Editing a minibinder against ACR (COG1399) from Mageeibacillus indolicus

A loop methionine, ringed by four aromatic side chains of the starting binder, is the landmark of this site on ACR (COG1399) from Mageeibacillus indolicus. The binder is a 64-residue miniprotein with two helices. Every structure and every effect on binding described here is computed by a model, and none is measured.

The target sequence, which may be one domain of the protein, is: MEVDVRKLIGIVGASMEIEVCEILSADRRSFEGIDLTEPVEVKARLTNKGEGRLCLTGRAKVTLTGECARCNTAVRQDLNVNLTAEYRPNCVPEITEDQSRPVDDESEIYAYCGHVVDLEQAVADRLLPSIPMRLLCSEDCRGLCPYCGANRNHADCRCAAERTMNNSPFGKLKNLLN

The starting binder is: SEELRDLKRQLRFFFKRFREMEKYYEEKAFVNGDEEARREFKDYERRYEFQYRRLIRRIYRAAQ

Predicted starting complex, target first:
Amino acid sequence: MEVDVRKLIGIVGASMEIEVCEILSADRRSFEGIDLTEPVEVKARLTNKGEGRLCLTGRAKVTLTGECARCNTAVRQDLNVNLTAEYRPNCVPEITEDQSRPVDDESEIYAYCGHVVDLEQAVADRLLPSIPMRLLCSEDCRGLCPYCGANRNHADCRCAAERTMNNSPFGKLKNLLN
Amino acid sequence: SEELRDLKRQLRFFFKRFREMEKYYEEKAFVNGDEEARREFKDYERRYEFQYRRLIRRIYRAAQ
Repeated sequence: MEVDVRKLIGIVGASMEIEVCEILSADRRSFEGIDLTEPVEVKARLTNKGEGRLCLTGRAKVTLTGECARCNTAVRQDLNVNLTAEYRPNCVPEITEDQSRPVDDESEIYAYCGHVVDLEQAVADRLLPSIPMRLLCSEDCRGLCPYCGANRNHADCRCAAERTMNNSPFGKLKNLLN
Repeated sequence: SEELRDLKRQLRFFFKRFREMEKYYEEKAFVNGDEEARREFKDYERRYEFQYRRLIRRIYRAAQ
């Protein structure tokens, strides 16, 4: 997600609107059975704060896809996060310190070199931690029957009743007589 | 890096426990009815969500 910032660098207080729609890099397209293979929509503003500092504010949105954790049906779920970041000039390879980033792991400071800002890391840092631990097709999903696998949202099965009958003295006797 | 490997190991352990808790509450919901078990599992999810988000953030930052 590279953005050309030449229009901003020379003018303190200038801003530009950003609207990009791109798929994340290959190592960020799947997480614990939840897929991020659809384009991430970024709508943001980048503002020159002086001394090479560029402030990013906006939102990122992606549709998550996967299977419902209870009934395995296909699920699509929107994820929408706020973006807040600061970009500071820092050209490799002069970075040799293990302390090149702030010690606060909630830091929103990123590097750029020259006239190009890459948004992907800032987007990933907000988007990926916001992925839910599981997807559900609905809040009221009833799941699958643990005995026959029937989707209990669409069908009622006899497994609970038959298990109760088969576990009682009368249920076992009836099975023997048949 | 070693830090990244350790964080990924912690994440695998976290999800192993989460999946075990999912299975436990699915069985409980079948026996005792869905509403109570769903409420209890949502409370479990809520308690661990902060740790989850912090762990994921550390992993992706360590991977760059």

The methionine is the target's Met133, and around it sit the binder's Phe14, Phe15 and Phe18 from helix 1 and Tyr52 from helix 2. Each round edits the incumbent, meaning the best design so far, and is compared with it.

Round 1 combines F18M and F41E, and predicted affinity stays about level. The binder's Phe18 lies against target Met133 and Arg134, whereas methionine keeps only Met133. On helix 2, Phe41 rests on Arg134, and its glutamate replacement forms salt bridges with both that arginine and target Arg70. The pose shifts, perhaps trading packing for charge pairing, and the incumbent stays.

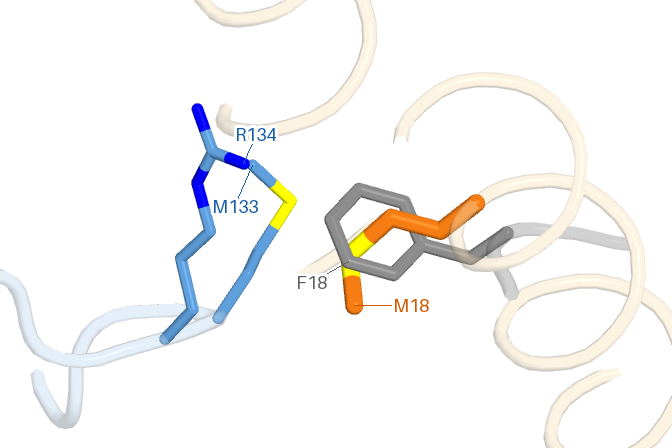
F18M near target Met133 and Arg134, with the old side chain gray, the new one orange and target residues blue, as in all the close-ups. Each close-up shows one of several predicted models, with close polar atoms joined by dashes; the description keeps to bonds found in a majority of the models.

In round 2, F14L is expected to reduce affinity. The binder's Phe14 leans on target Met133, and with leucine the model cannot place the binder reliably. Leucine is still hydrophobic, so the ring's reach or flat face may be what matters. The edit is dropped.

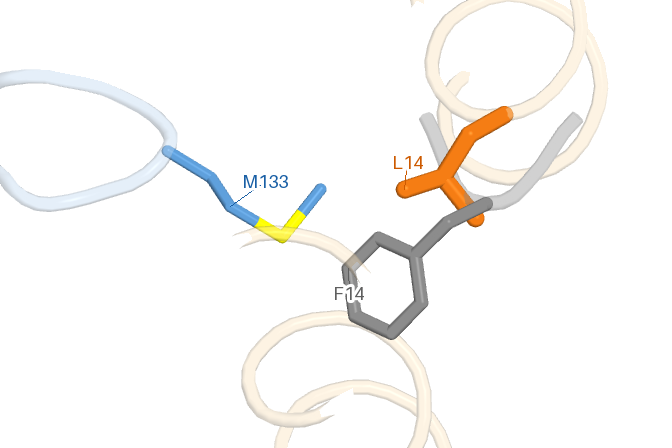
F14L beside target Met133.

Round 3 pairs F15Y with Y52L, and computed binding goes down sharply. In the incumbent, Phe15 touches target Glu32 and Met133, while Tyr52 lies against target Phe31 and Met133 and hydrogen-bonds to the backbone of Ile131. The variant has no dependable pose, and the edits' effects cannot be separated. Neither is kept.

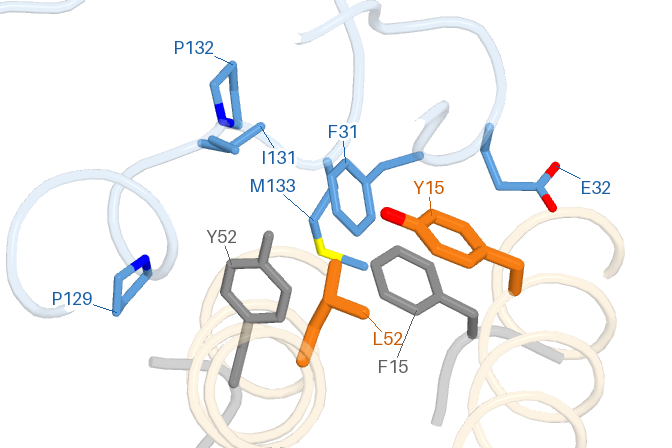
Y52L and F15Y among target Phe31, Glu32, Ile131 and Met133.

Round 4 tries R61F, with little change in predicted affinity. Near the end of helix 2, the binder's Arg61 touches target Asp105 and Ser107 and hydrogen-bonds to the Asp105 backbone. Phenylalanine finds no lasting partner, but the pose shifts and binder Phe30 picks up target Cys145 and Cys159. The arginine's contacts seem dispensable or compensated, and the incumbent stands.

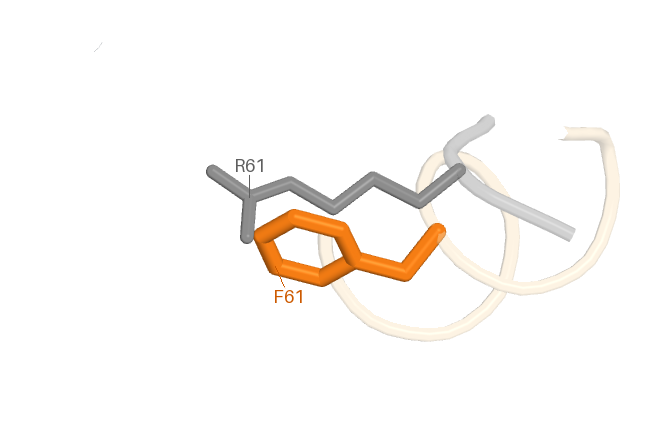
R61F with the old binder laid onto the new pose and no target residue near enough to draw.

With E26R and F30L in round 5, predicted affinity falls steeply. On helix 1, Glu26 forms a salt bridge with target Arg70, and Phe30 sits against target Pro146, Tyr147 and Ala160. The variant cannot be placed with confidence. Facing Arg70 with a positive charge and shrinking the ring are both plausible causes, and both edits are discarded.

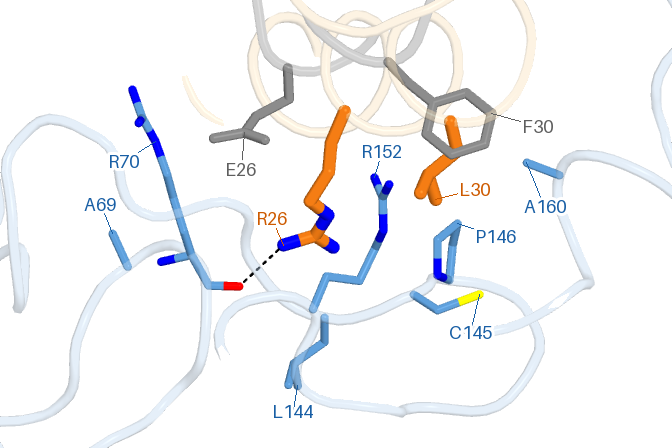
F30L and E26R near target Arg70, Pro146 and Ala160.

Round 6 makes Y52Q alone, and computed binding goes far down. No reliable pose remains. Glutamine can hydrogen-bond, but it lacks the ring that binder Tyr52 lays against target Phe31 and Met133 while reaching the Ile131 backbone. Together with round 3, this suggests that the position needs aromatic bulk and a polar tip. Tyr52 stays.

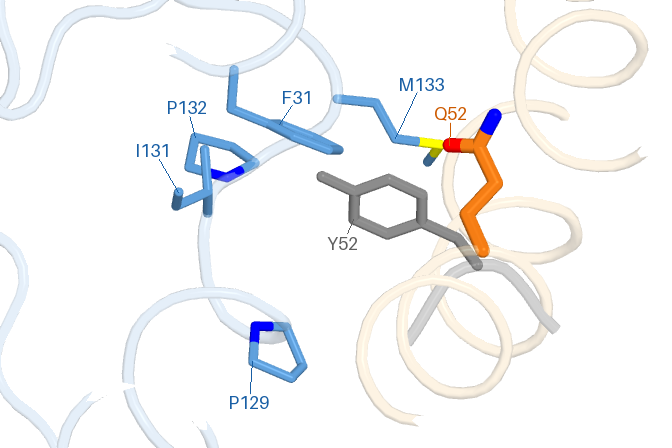
Y52Q laid onto the earlier design's pose, beside target Phe31, Ile131 and Met133.

Round 7 introduces E27M, which is expected to enhance affinity. The binder's Glu27 has no consistent partner, whereas methionine reaches from helix 1 to target Pro146 and Phe170, a nonpolar surface that plausibly suits its flexible side chain. The pose also shifts, bringing binder Phe30 onto target Cys145 and Cys159 and pairing binder Asp34 with target Arg70. This design becomes the incumbent.

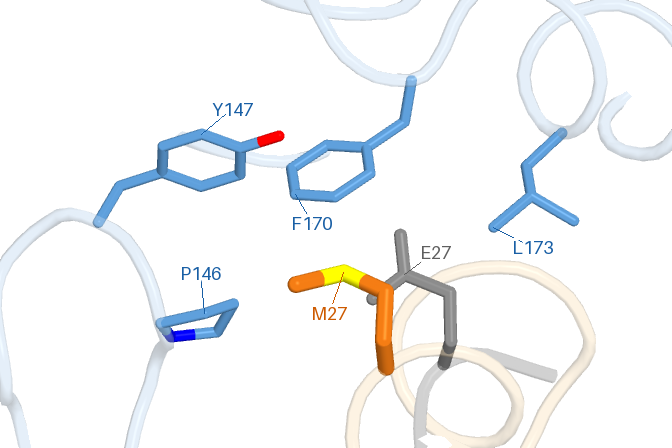
E27M beside target Pro146 and Phe170.

After E49Q in round 8, predicted affinity is lower. On helix 2, Glu49 only grazes target Met133, while glutamine settles against it and hydrogen-bonds to the Ile131 backbone. The pose moves, however, and binder Asp34 loses salt bridges with target Arg70, Arg142 and Arg152. Extra local contacts are evidently no guarantee of a better interface, and the edit is set aside.

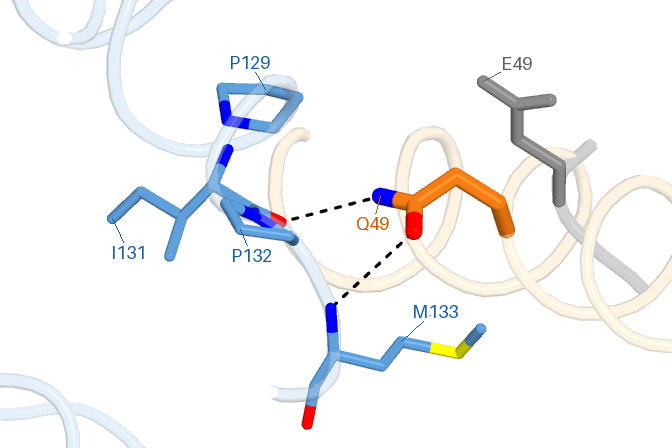
E49Q near target Ile131 and Met133.

Round 9 joins D34N to Y60L, and predicted affinity rises substantially. Late in helix 2, Tyr60 touches target Arg28 and Leu128; leucine instead fits against Leu128 and Pro129, both nonpolar. In the binder's loop, Asn34 gives up Asp34's salt bridges, while nearby Arg38 gains packing on target Arg70 and Arg142 and a hydrogen bond to the Arg142 backbone. Those bridges are therefore not essential, and their loss may not explain round 8. Neither edit can be credited alone, and both enter the incumbent.

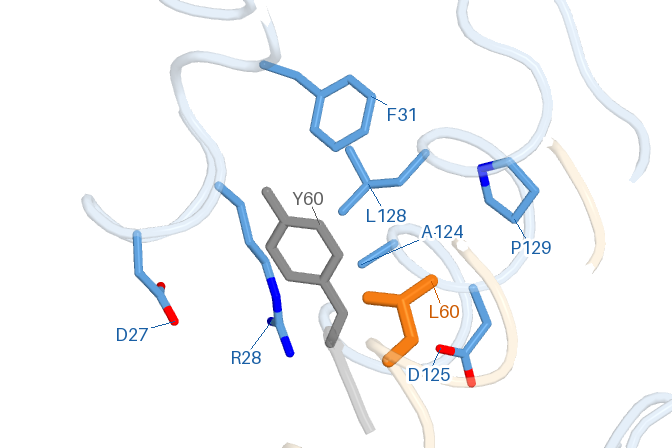
Y60L near target Arg28, Leu128 and Pro129.

Round 10 applies F15Y and I56V, and computed binding goes down a long way. The binder's Phe15 now touches target Phe31, Glu32 and Met133, but tyrosine retains only Met133. Val56 on helix 2 keeps isoleucine's partners, target Phe31, Leu128 and Pro129. Binder Arg38 also loses its backbone hydrogen bonds to target Cys141 and Arg142. The contacts point more toward F15Y, without isolating it, and the incumbent is unchanged.

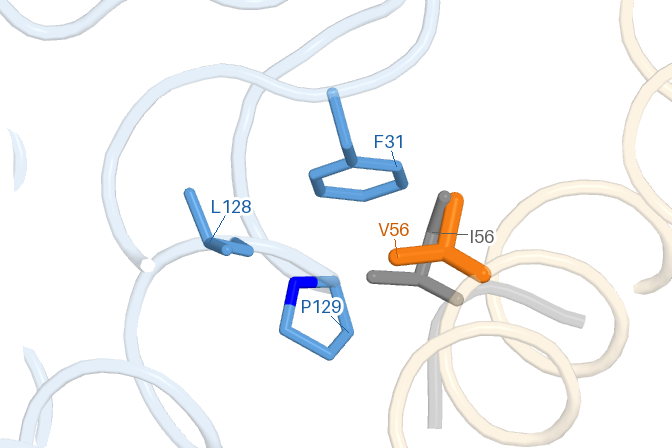
I56V against target Phe31, Leu128 and Pro129.

R53A, in round 11, is expected to reduce affinity greatly. The binder's Arg53 rests on target Pro129 from helix 2, and the alanine variant has no trustworthy pose. Arginine's long aliphatic stem may supply packing that a methyl group cannot, though one contact hardly explains so large an effect. Arg53 is retained.

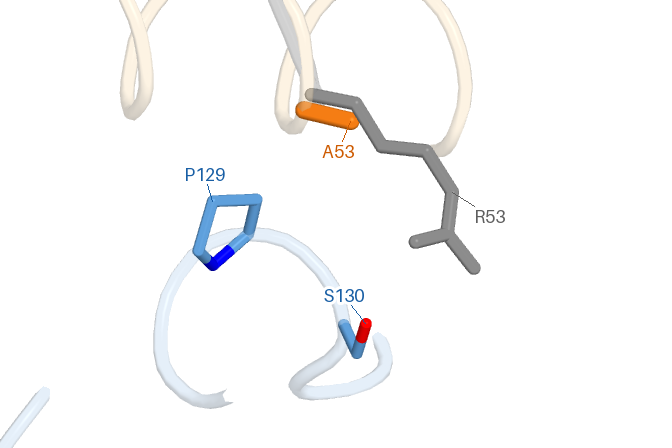
R53A laid onto the earlier design's pose, near target Pro129 and Ser130.

In round 12, E26Q lowers predicted affinity. Glutamine still touches target Arg70 and hydrogen-bonds to the Ala69 backbone, but it cannot form Glu26's salt bridge. As the pose shifts, binder Glu22 pairs with Arg70 and binder Arg38 loses contact with it. Since the two side chains are similar in size, the missing charge is the likely cause. The edit is not kept.

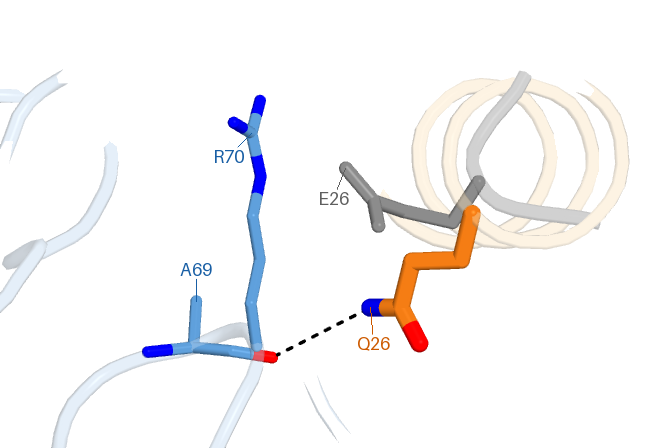
E26Q beside target Ala69 and Arg70.

Round 13 brings F15Y together with F30Y, and predicted affinity is much lower. The binder's Tyr15 keeps target Glu32 but loses Phe31 and Met133. Tyr30 preserves most of phenylalanine's contacts, losing target Cys159 and adding a hydrogen bond to the Ala160 backbone. Binder Arg38 again loses contacts. Every variant carrying F15Y so far fares badly, which casts suspicion on that hydroxyl, although it is never tested alone. Both edits are dropped.

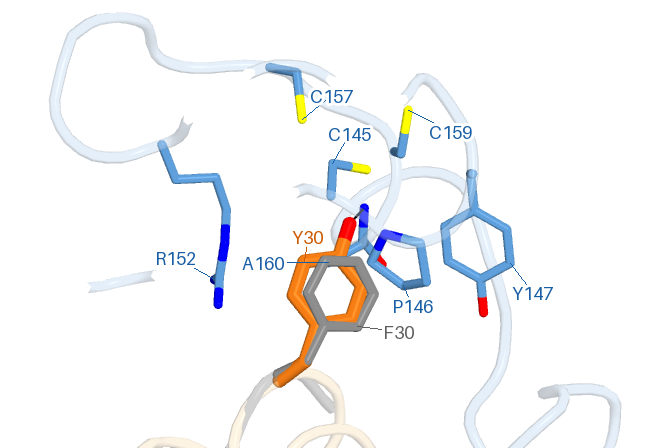
F30Y among target Cys145, Pro146, Tyr147, Cys159 and Ala160.

For R54H with R57M in round 14, computed binding goes down heavily. In the incumbent's helix 2, Arg54 forms a salt bridge with target Asp104, and Arg57 forms one with Glu106 while touching Pro129. The variant's placement is uncertain. Removing two positive charges opposite an acidic loop is a reasonable explanation, with each edit's share unknown, and both arginines stay.

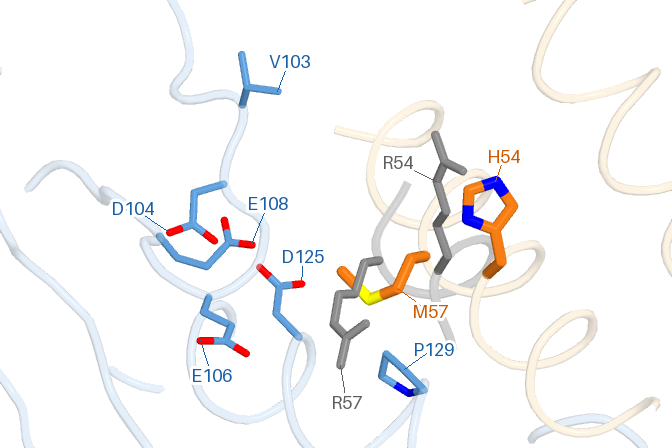
R57M and R54H near target Asp104, Glu106 and Pro129.

Round 15 tests E26A, and predicted affinity falls markedly. Alanine loses both the salt bridge and the packing that binder Glu26 has with target Arg70. Binder Glu22 and Tyr25 engage that arginine instead, while Arg38 loses it. The drop exceeds that for glutamine, suggesting that length and charge both count. The incumbent holds.

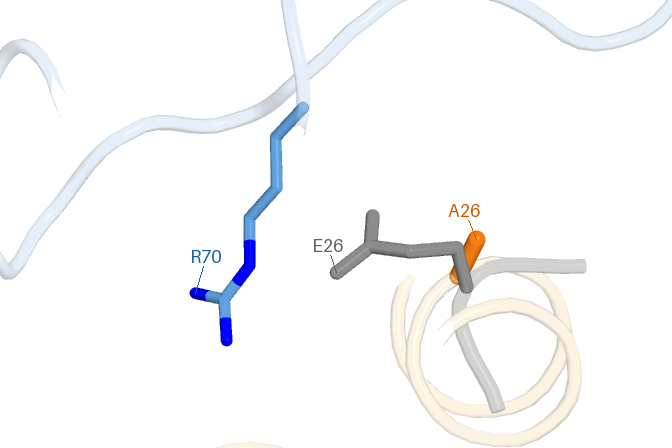
E26A opposite target Arg70.

Round 16 makes E45D, which is expected to reduce affinity severely. From helix 2, Glu45 lies along target Met133 and forms a salt bridge with Arg134; with aspartate, the model finds no convincing pose. The charge is the same, so the shorter reach, or aspartate's poorer fit to a helix, may be responsible. Glu45 remains.

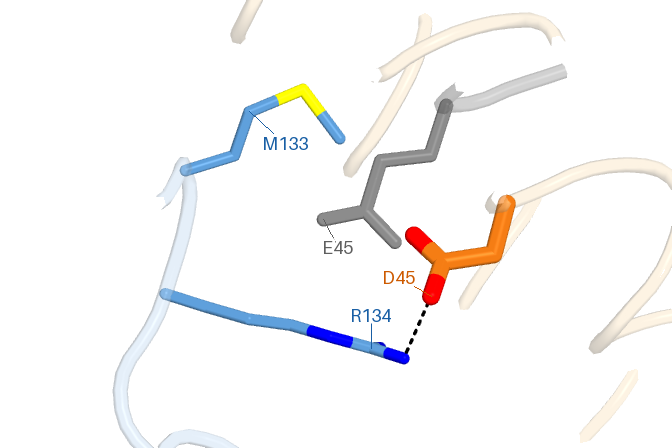
E45D near target Met133 and Arg134.

With I56Y in round 17, computed binding goes down. Tyrosine touches the same target residues as isoleucine: Phe31, Leu128 and Pro129. Elsewhere, binder Arg38 stops packing against target Arg142, and binder Glu45 against Met133. The larger ring may nudge the helices out of place, but the local contacts do not explain the loss. The edit is discarded.

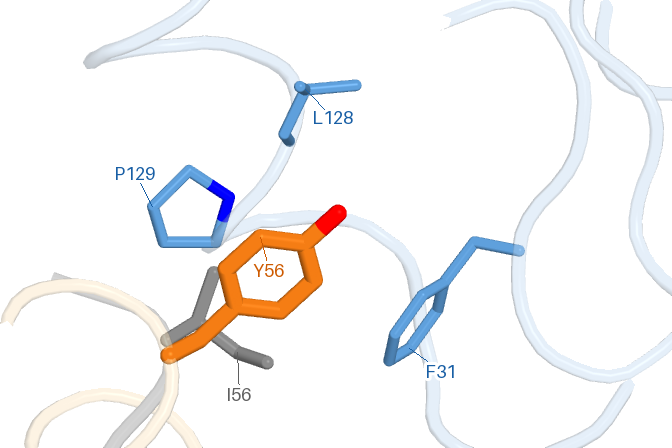
I56Y against target Phe31, Leu128 and Pro129.

Round 18 combines M27E and I56V, leaving predicted affinity essentially unchanged. The binder's Glu27 now touches target Pro146 and Phe170 just as methionine does, and Val56 keeps isoleucine's partners. Unless the edits offset each other, methionine is not required in this background and valine is tolerated, which points further toward F15Y in round 10. The incumbent stays.

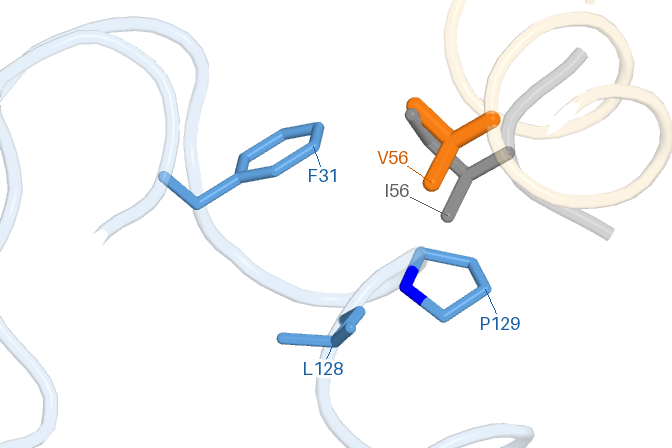
I56V beside target Phe31, Leu128 and Pro129.

The best design overall is the one from round 9, carrying E27M, D34N and Y60L. Its predicted affinity is far higher than the starting binder's, and its interface is modelled with confidence.

Its sequence is: SEELRDLKRQLRFFFKRFREMEKYYEMKAFVNGNEEARREFKDYERRYEFQYRRLIRRILRAAQ

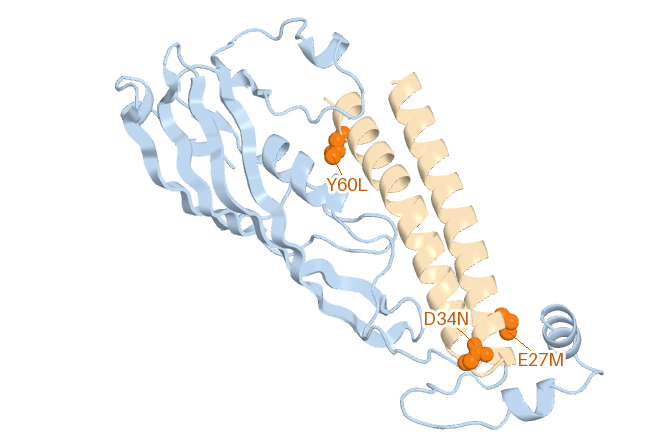
The final complex, with the target pale blue, the binder pale orange and the side chains that differ from the start as orange spheres.

Around target Met133 and Phe31, the predictions favor aromatic binder residues: Phe14, Tyr52 with its backbone hydrogen bond, and probably Phe15 without a hydroxyl. Against target Leu128 and Pro129, they favor a compact aliphatic residue at binder position 56 and the long side chain of Arg53, with Leu60 supported only alongside Asn34. At the target's Pro146 patch, they favor keeping binder Phe30, though it is only edited in pairs, and a side chain at position 27 that reaches target Phe170.

The predictions also favor full-length binder glutamates at 26 and 45, facing target Arg70 and Arg134, and keeping binder Arg54 and Arg57 opposite target Asp104 and Glu106. Binder positions 18, 41 and 61 appear more forgiving. The edits to avoid are those that strip the rings from positions 14 or 52, neutralize Glu26 or Glu49, shorten Glu45 or Arg53, or put a bulky ring at position 56.